# Reading a nanobody interface with a DUF503 protein

The target was a DUF503 domain-containing protein.

Target sequence: MIIYAEIECLLYESNSLKEKRSLIKKVLSKIKNDFNVSVAELDYHDLWQRTKLGIVTISNEKARAEKVIQSVLKMIDTFPELERTITEIERV

Starting nanobody, numbered sequentially: QVQLVESGGGLVQAGGSLRLSCAASGFTLSNSTVAWYRQAPGKEREWVAAIWLLVGRTKYADSVKGRFTISRDNAKNTVYLQMNSLKPEDTAVYYCYVEYRSSYWGQGTQVTVSA

The predicted pose of the binder on its target:
Amino acid sequence: MIIYAEIECLLYESNSLKEKRSLIKKVLSKIKNDFNVSVAELDYHDLWQRTKLGIVTISNEKARAEKVIQSVLKMIDTFPELERTITEIERV
Amino acid sequence: QVQLVESGGGLVQAGGSLRLSCAASGFTLSNSTVAWYRQAPGKEREWVAAIWLLVGRTKYADSVKGRFTISRDNAKNTVYLQMNSLKPEDTAVYYCYVEYRSSYWGQGTQVTVSA
Repeated sequence: MIIYAEIECLLYESNSLKEKRSLIKKVLSKIKNDFNVSVAELDYHDLWQRTKLGIVTISNEKARAEKVIQSVLKMIDTFPELERTITEIERV
Repeated sequence: QVQLVESGGGLVQAGGSLRLSCAASGFTLSNSTVAWYRQAPGKEREWVAAIWLLVGRTKYADSVKGRFTISRDNAKNTVYLQMNSLKPEDTAVYYCYVEYRSSYWGQGTQVTVSA
């Protein structure tokens, strides 16, 4: 089972590209280290207060793959600097 | 084609008030983030206030909290910065910054606060 998610967030504490990239680097590293996923920033690389992340996971069980994606979303929601706005999930 | 026009700057005495406007044309602001930045002579451009129009959240730099209020008029496609209790250190060129799919800057409006 492959689950792909695209996640758009607003950034509330970023007032420069440097600050945005520092925050996104922290978020991507935490996702990469804590979860069995591949993750990248997909769009808005030059915007200071907006990002789009892509996440993919593979598992031999549908329920396990879905649990991983939901756990990543829950972790993103723990960052007070971020607000998730659009989340699109595709199950392959 | 996309334009941001700041207005409402000028000369005011300390303790006075001004309202800055940022009017957009060529796109609709309603899902964007709008921020105000300012730059005093010889200093780096600094963030002042922001509104995330999609969700209605506002934030302010500590130096302006309680004195400045950011607001919007969707019908006029305009964001405002109400500046009260102005101080000489608020003297700067004020810039409107907008993000949605791309980012845009206005040309700036001068605010001068005399002692």

All structures and binding effects described here were predicted by computation, and none was measured.

## CDR1 and CDR2 against the target's loops

The first candidate changed the binder's T to I at position 33, in CDR1, where threonine lay against target Q49. The predicted effect on binding was essentially null, so the starting nanobody remained the working design. I33 also reached target R50, but binder N31 lost its backbone hydrogen bond to that residue, perhaps cancelling the gain.

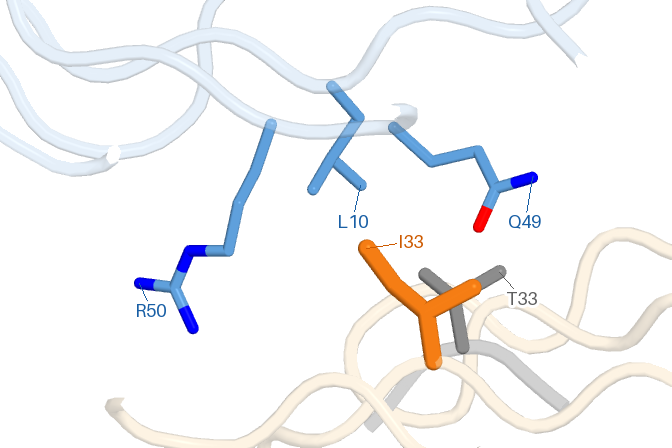
T to I at position 33 near target L10, Q49 and R50, with the old side chain gray, the new one orange and target residues blue. The close-ups each come from a single predicted structure, whose polar contacts are dashed; the text counts only contacts that most of the models share.

The next candidate combined R to I at position 57, K to H at 59 and Y to L at 100. In CDR2, R57 and K59 had touched target Y12, with K59 also forming a salt bridge to target E13; in CDR3, the Y100 backbone had hydrogen-bonded to target R50. This binder was predicted to fall far short of the working design. No reliable pose emerged, so loss of the salt bridge was only a possible cause.

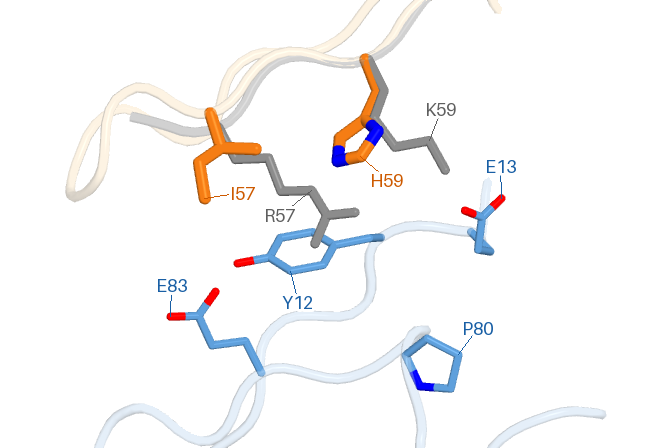
R to I at position 57 and K to H at 59, overlaid on the earlier pose near target Y12 and E13.

Another candidate carried W to F at position 52, L to H at 54, V to I at 55 and E to T at 99. W52 had covered target L10 through Y12, while L54 touched target T85 and V55 target L10. E99 had hydrogen-bonded to the target backbone at W48 and Q49. The computed verdict: strongly destabilizing for binding. The binder could not be placed with confidence, though threonine was plausibly too short to replace the glutamate's bonds.

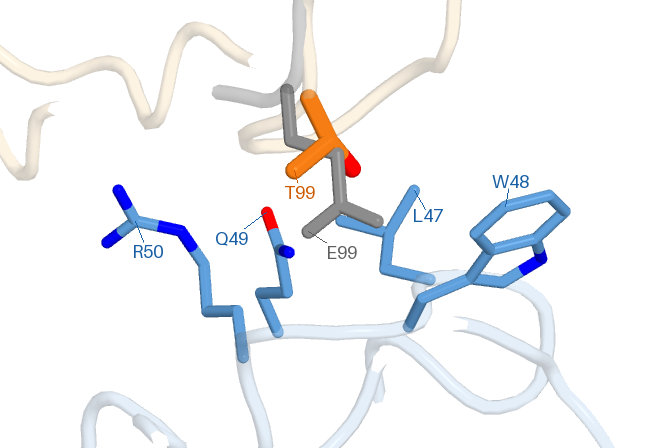
E to T at position 99, overlaid on the earlier pose beside target L47 through R50.

## CDR3 and the surface around target W48

R to V at position 57 and K to N at 59 came with Y to V at 97. The old residues had met target Y12, E13 and, in the case of Y97, W48. With these mutations introduced, binding was expected to weaken sharply. There was no dependable pose, but the shorter side chains may have left those partners out of reach.

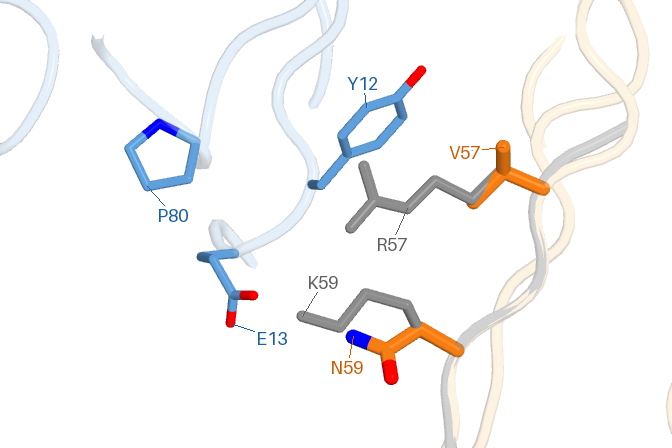
R to V at position 57 and K to N at 59, overlaid on the earlier pose near target Y12, E13 and P80.

The following candidate made S to T at position 32, Y to R at 97 and R to T at 101. Y97 had rested on target W48, whereas S32 only grazed target R50, and R101 target Y44 and L47. The predicted effect was favorable, and this became the working design. R97 kept the packing and added a hydrogen bond to target Q49, as suits a long side chain with a flat, polar tip. Binder W52 also reached target Q49, while N31 lost its backbone bond. No mutation could be credited individually.

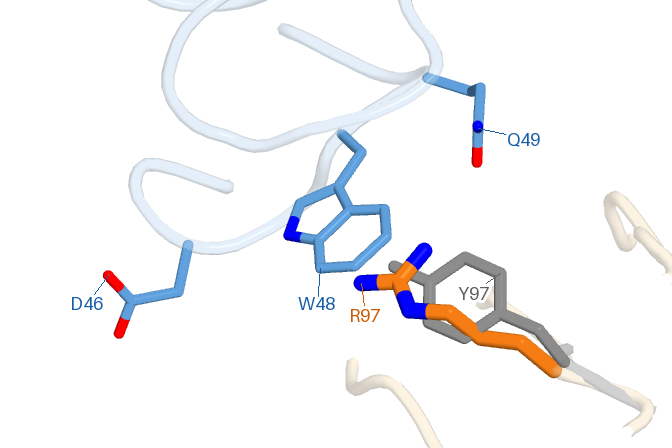
Y to R at position 97 beside target D46, W48 and Q49.

## The patch around target L10 and Y12

Next came T to I at position 33, W to Y at 52, R to N at 57 and S to A at 103. T33 had touched target Q49, W52 target L10 through Y12 and Q49, and R57 target Y12; S103 had brushed target L47. This binder was predicted to outbind the working design and replaced it.

The pose shifted. I33 now lay against target L10, Y12, Q49 and R50, Y52 met target L10, Y12 and T85, and N57 hydrogen-bonded to target E83. Binder framework residues Y37 and W47 bonded to the target backbone at S14 and Y12, respectively. Isoleucine suited this partly nonpolar patch, but it had been neutral alone, so any benefit probably depended on the other mutations.

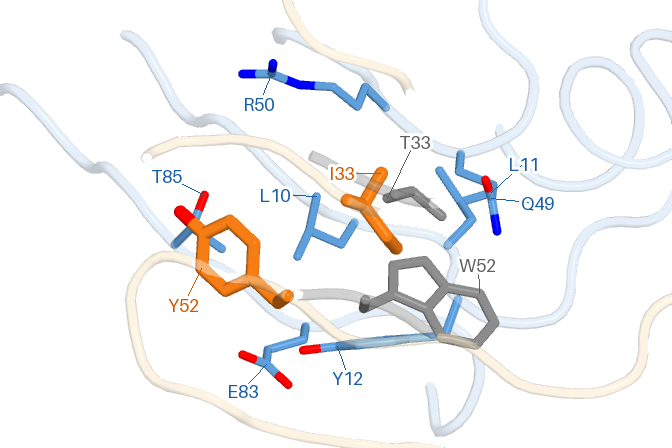
W to Y at position 52 and T to I at 33 among target L10, Y12, Q49, R50 and T85.

A further candidate combined I to V at positions 33 and 51, E to D at 99 and Y to Q at 100. I33 had filled the patch just described, I51 had skimmed target Y12, E99 had bonded to the target backbone from W48 to R50, and Y100 to target R50. The computed verdict was neutral, and the mutations were not kept. V33 and D99 reached less of the target, but new contacts, including a bond from binder K59 to the target P80 backbone, may have compensated. Q100 retained its bond, which needed only backbone atoms.

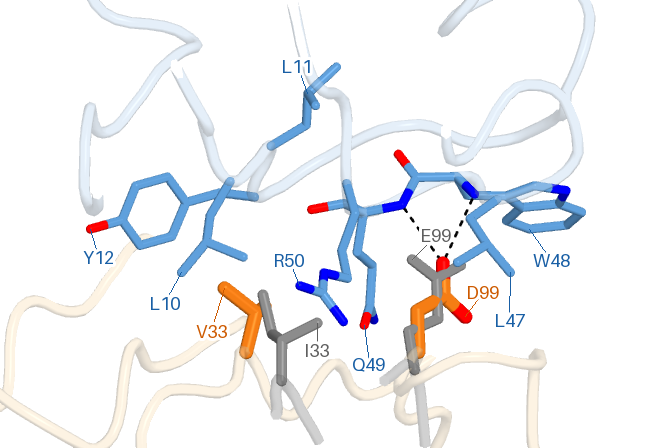
E to D at position 99 and I to V at 33 near target L10, Y12 and L47 through R50.

I to V at position 51 was then joined by Y to D at 52, E to W at 99 and S to N at 102. Y52 had lain on target L10, Y12 and T85, and E99 along target L47 through R50; the other two made only marginal contact. With these mutations, modelled binding weakened greatly. No trustworthy pose resulted, but a charge near nonpolar groups and a bulky ring replacing a hydrogen-bond acceptor were both plausible liabilities.

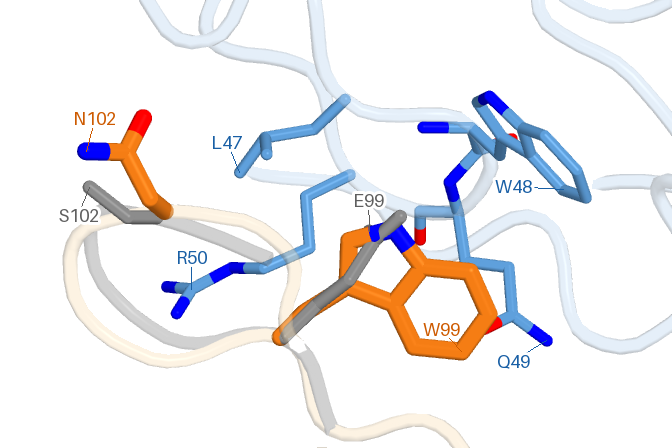
E to W at position 99 and S to N at 102, overlaid on the earlier pose beside target L47 through R50.

The next candidate carried I to T at position 33, L to I at 54, N to R at 57 and R to Y at 97. I33 had spanned target L10, Y12, Q49 and R50, N57 had bonded to target E83, and R97 had leaned on target W48; L54 had no stable partner. The predicted effect was strongly unfavorable. T33, I54 and Y97 made only glancing contact, and binder W47 lost its hold on target Y12. A new salt bridge from R57 to target E83 apparently could not offset the lost packing.

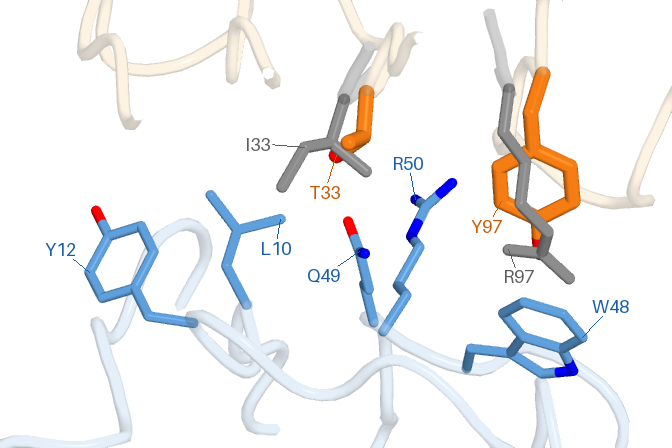
I to T at position 33 and R to Y at 97 near target L10, Y12, W48 and Q49.

## Polar contacts and charge across the CDRs

N to H at position 57, E to R at 99 and T to N at 101 were tried together. N57 had bonded to target E83 and E99 to the target backbone, while T101 skirted target Y44, L47 and R50. This binder was predicted to underperform the working design by a wide margin. Its placement was uncertain, but arginine, a hydrogen-bond donor, was probably a poor partner for backbone NH groups.

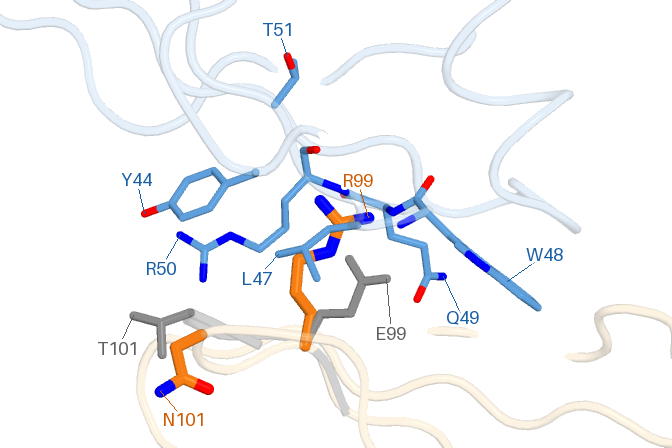
E to R at position 99 and T to N at 101, overlaid on the earlier pose near target Y44 and L47 through R50.

N to R at position 57 was then tested alone, replacing the hydrogen-bond partner of target E83. The computed verdict was neutral, and N57 stayed. Arginine formed a salt bridge with target E83 and touched target Y12, gains perhaps balanced by the cost of ordering and desolvating a long, charged side chain. This suggested that the earlier loss with T33, I54, R57 and Y97 arose mainly from the other mutations.

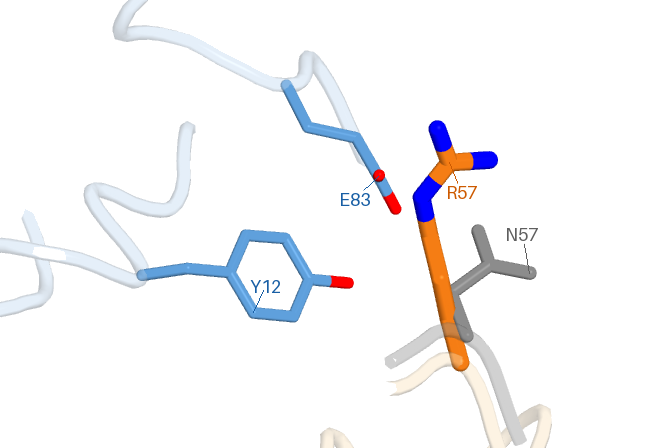
N to R at position 57 beside target Y12 and E83.

Another single mutation, I to D at position 33, altered the residue seated among target L10, Y12, Q49 and R50. Once it was introduced, binding was expected to drop steeply. No convincing pose was found. Burying a carboxylate beside leucine and tyrosine likely cost more than the nearby target R50 could repay.

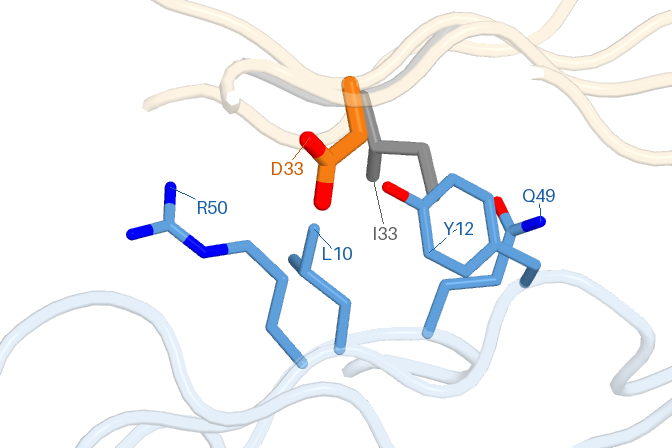
I to D at position 33, overlaid on the earlier pose among target L10, Y12, Q49 and R50.

The next candidate made Y to R at position 52, N to Y at 57 and A to E at 103. Y52 had covered target L10, Y12 and T85, N57 had bonded to target E83, and A103 had grazed target L47. The predicted effect was highly unfavorable. Without a reliable pose the cause stayed open, although both new charges replaced residues near target leucines.

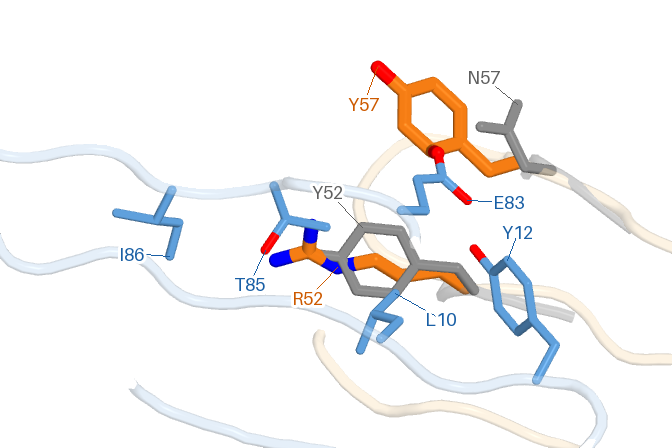
Y to R at position 52 and N to Y at 57 near target L10, Y12, E83 and T85.

## Side-chain size at the center

I to V at position 33 was combined with Y to W at 52, T to R at 101 and A to S at 103. I33 and Y52 had shared target L10 and Y12, while T101 and A103 lightly touched target L47. This binder trailed the working design badly in predicted binding. Neither V33 nor W52 reached target Y12, and binder E99 lost its contacts with target R50. These losses seemed to outweigh a new salt bridge from R101 to target D43.

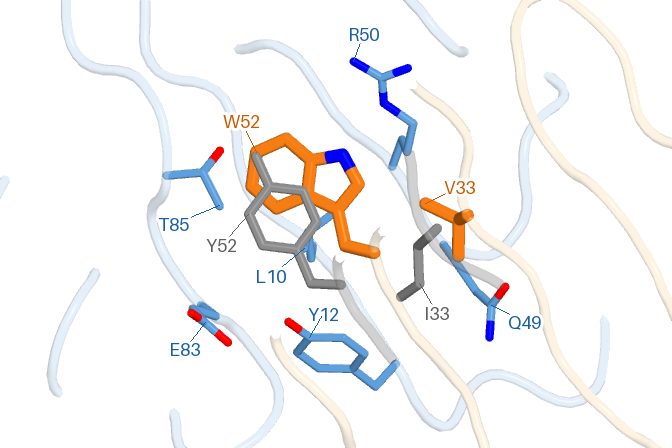
Y to W at position 52 and I to V at 33 near target L10, Y12, R50 and T85.

Then came A to S at position 35, Y to F at 52, Y to A at 100 and S to L at 102. Y52 had sat on the target's L10 patch and the Y100 backbone had bonded to target R50; A35 and S102 had just reached target Q49 and L47, respectively. The computed verdict: severely destabilizing for binding. With no dependable pose, removal of the Y52 hydroxyl could not be separated from the other changes.

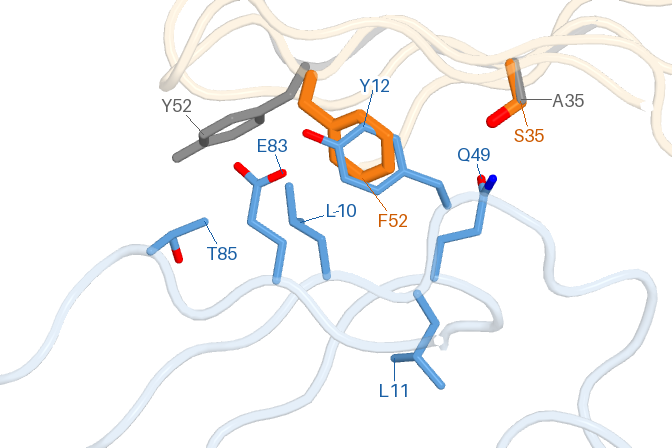
Y to F at position 52 and A to S at 35, overlaid on the earlier pose near target L10, Y12 and Q49.

I to Y at position 33 put a ring where isoleucine had met target L10, Y12, Q49 and R50. With this mutation, binding was predicted to weaken markedly. Y33 kept those partners and added a hydrogen bond to the target Y12 backbone. However, binder Y52 lost its packing against target Y12, and binder W47 its backbone bond to target N15. The ring probably made its own contacts at its neighbors' expense.

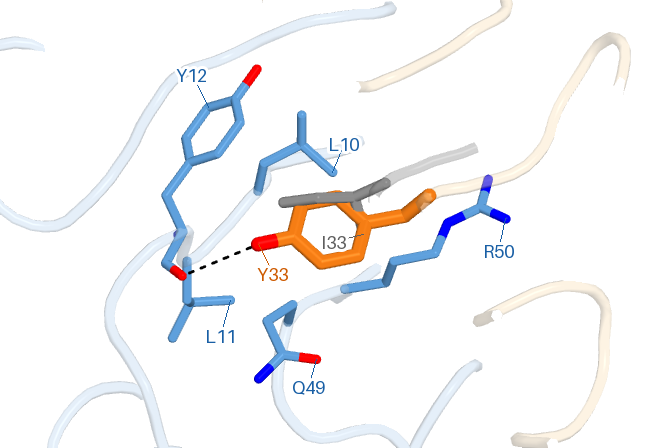
I to Y at position 33 among target L10, Y12, Q49 and R50.

## The rim and the adjoining loop contacts

A to F at position 103 enlarged a CDR3 residue that had scarcely met target L47. The predicted effect was strongly unfavorable. The binder could not be positioned reliably; the ring may have crowded the target or reshaped CDR3.

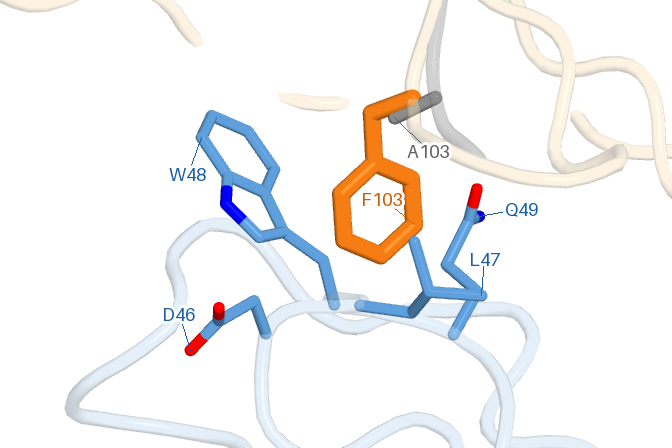
A to F at position 103, overlaid on the earlier pose near target D46 through Q49.

L to S at position 29 changed a CDR1 residue with no persistent target contact. This binder was predicted to outbind the working design by a large margin and took its place. S29 had no steady partner either, so direct contact did not explain the result. Binder N31 gained a hydrogen bond to target E8, suggesting that the smaller residue let CDR1 settle differently.

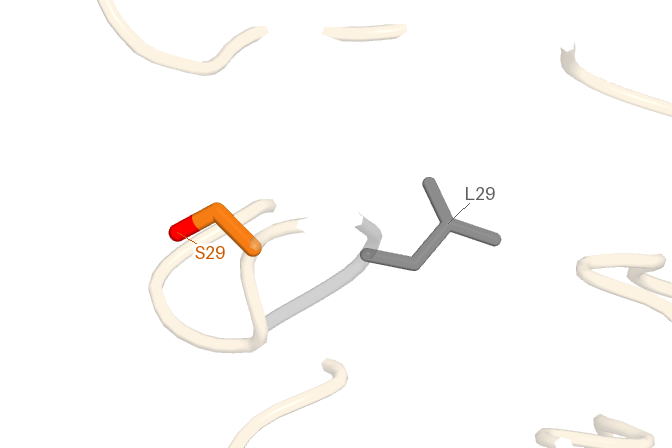
L to S at position 29, with the old binder overlaid on the new pose and no target residue close enough to draw.

Y to V at position 52, N to T at 57 and E to D at 99 followed. Y52 had touched target L10, Y12 and T85, N57 target E83, and E99 target L47 through R50. The computed verdict was a large loss of binding. V52 no longer reached target T85, T57 lost the hydrogen bond, and D99 missed the target R50 backbone. Binder N31 also lost its bond to target E8. Aspartate had been tolerated in an earlier combination, so reduced reach at several positions together was a plausible cause.

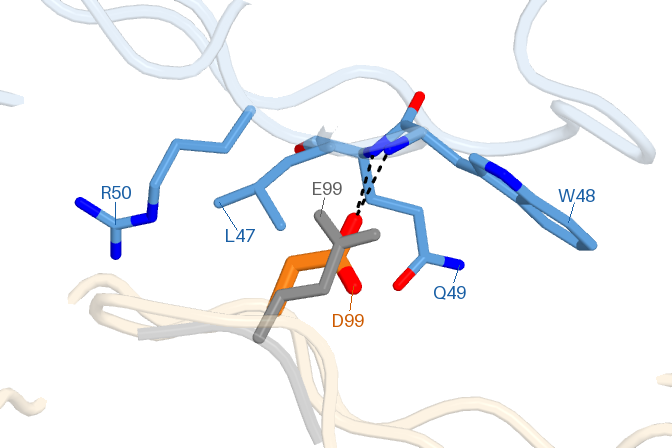
E to D at position 99 beside target L47, W48, Q49 and R50.

## What the target wanted from a binder

The best design was the candidate that introduced S29, and its predicted binding far exceeded that of the start. It also carried T32, I33, Y52, N57, R97, T101 and A103 from earlier mutations.

Final sequence: QVQLVESGGGLVQAGGSLRLSCAASGFTSSNTIVAWYRQAPGKEREWVAAIYLLVGNTKYADSVKGRFTISRDNAKNTVYLQMNSLKPEDTAVYYCRVEYTSAYWGQGTQVTVSA

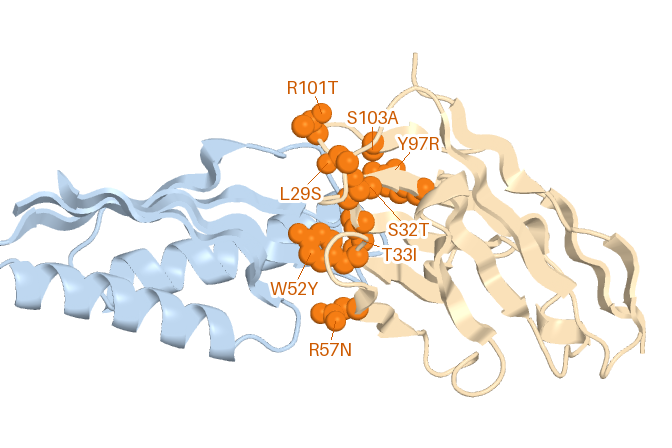
The whole final complex, with the target pale blue, the binder pale orange and side chains that differ from the start as orange spheres.

The predictions favored a medium-sized, branched hydrophobic residue at binder position 33 and tyrosine at 52, together covering target L10 and Y12. They favored an acidic residue at 99, with glutamate reaching the target backbone from W48 to R50. Binder R97 and framework residues Y37, R45 and W105 surrounded target W48, while binder W47 held target Y12. Either asparagine or arginine at 57 served target E83, and serine at 29 was preferred to leucine, apparently indirectly.

The predictions disfavored aspartate or tyrosine at 33 and phenylalanine at 103. Every candidate that put a charge at 52 or removed the acid at 99 also fared much worse, although those mutations always came with others. An added salt bridge or hydrogen bond did not by itself ensure better predicted binding, especially when neighboring packing was lost.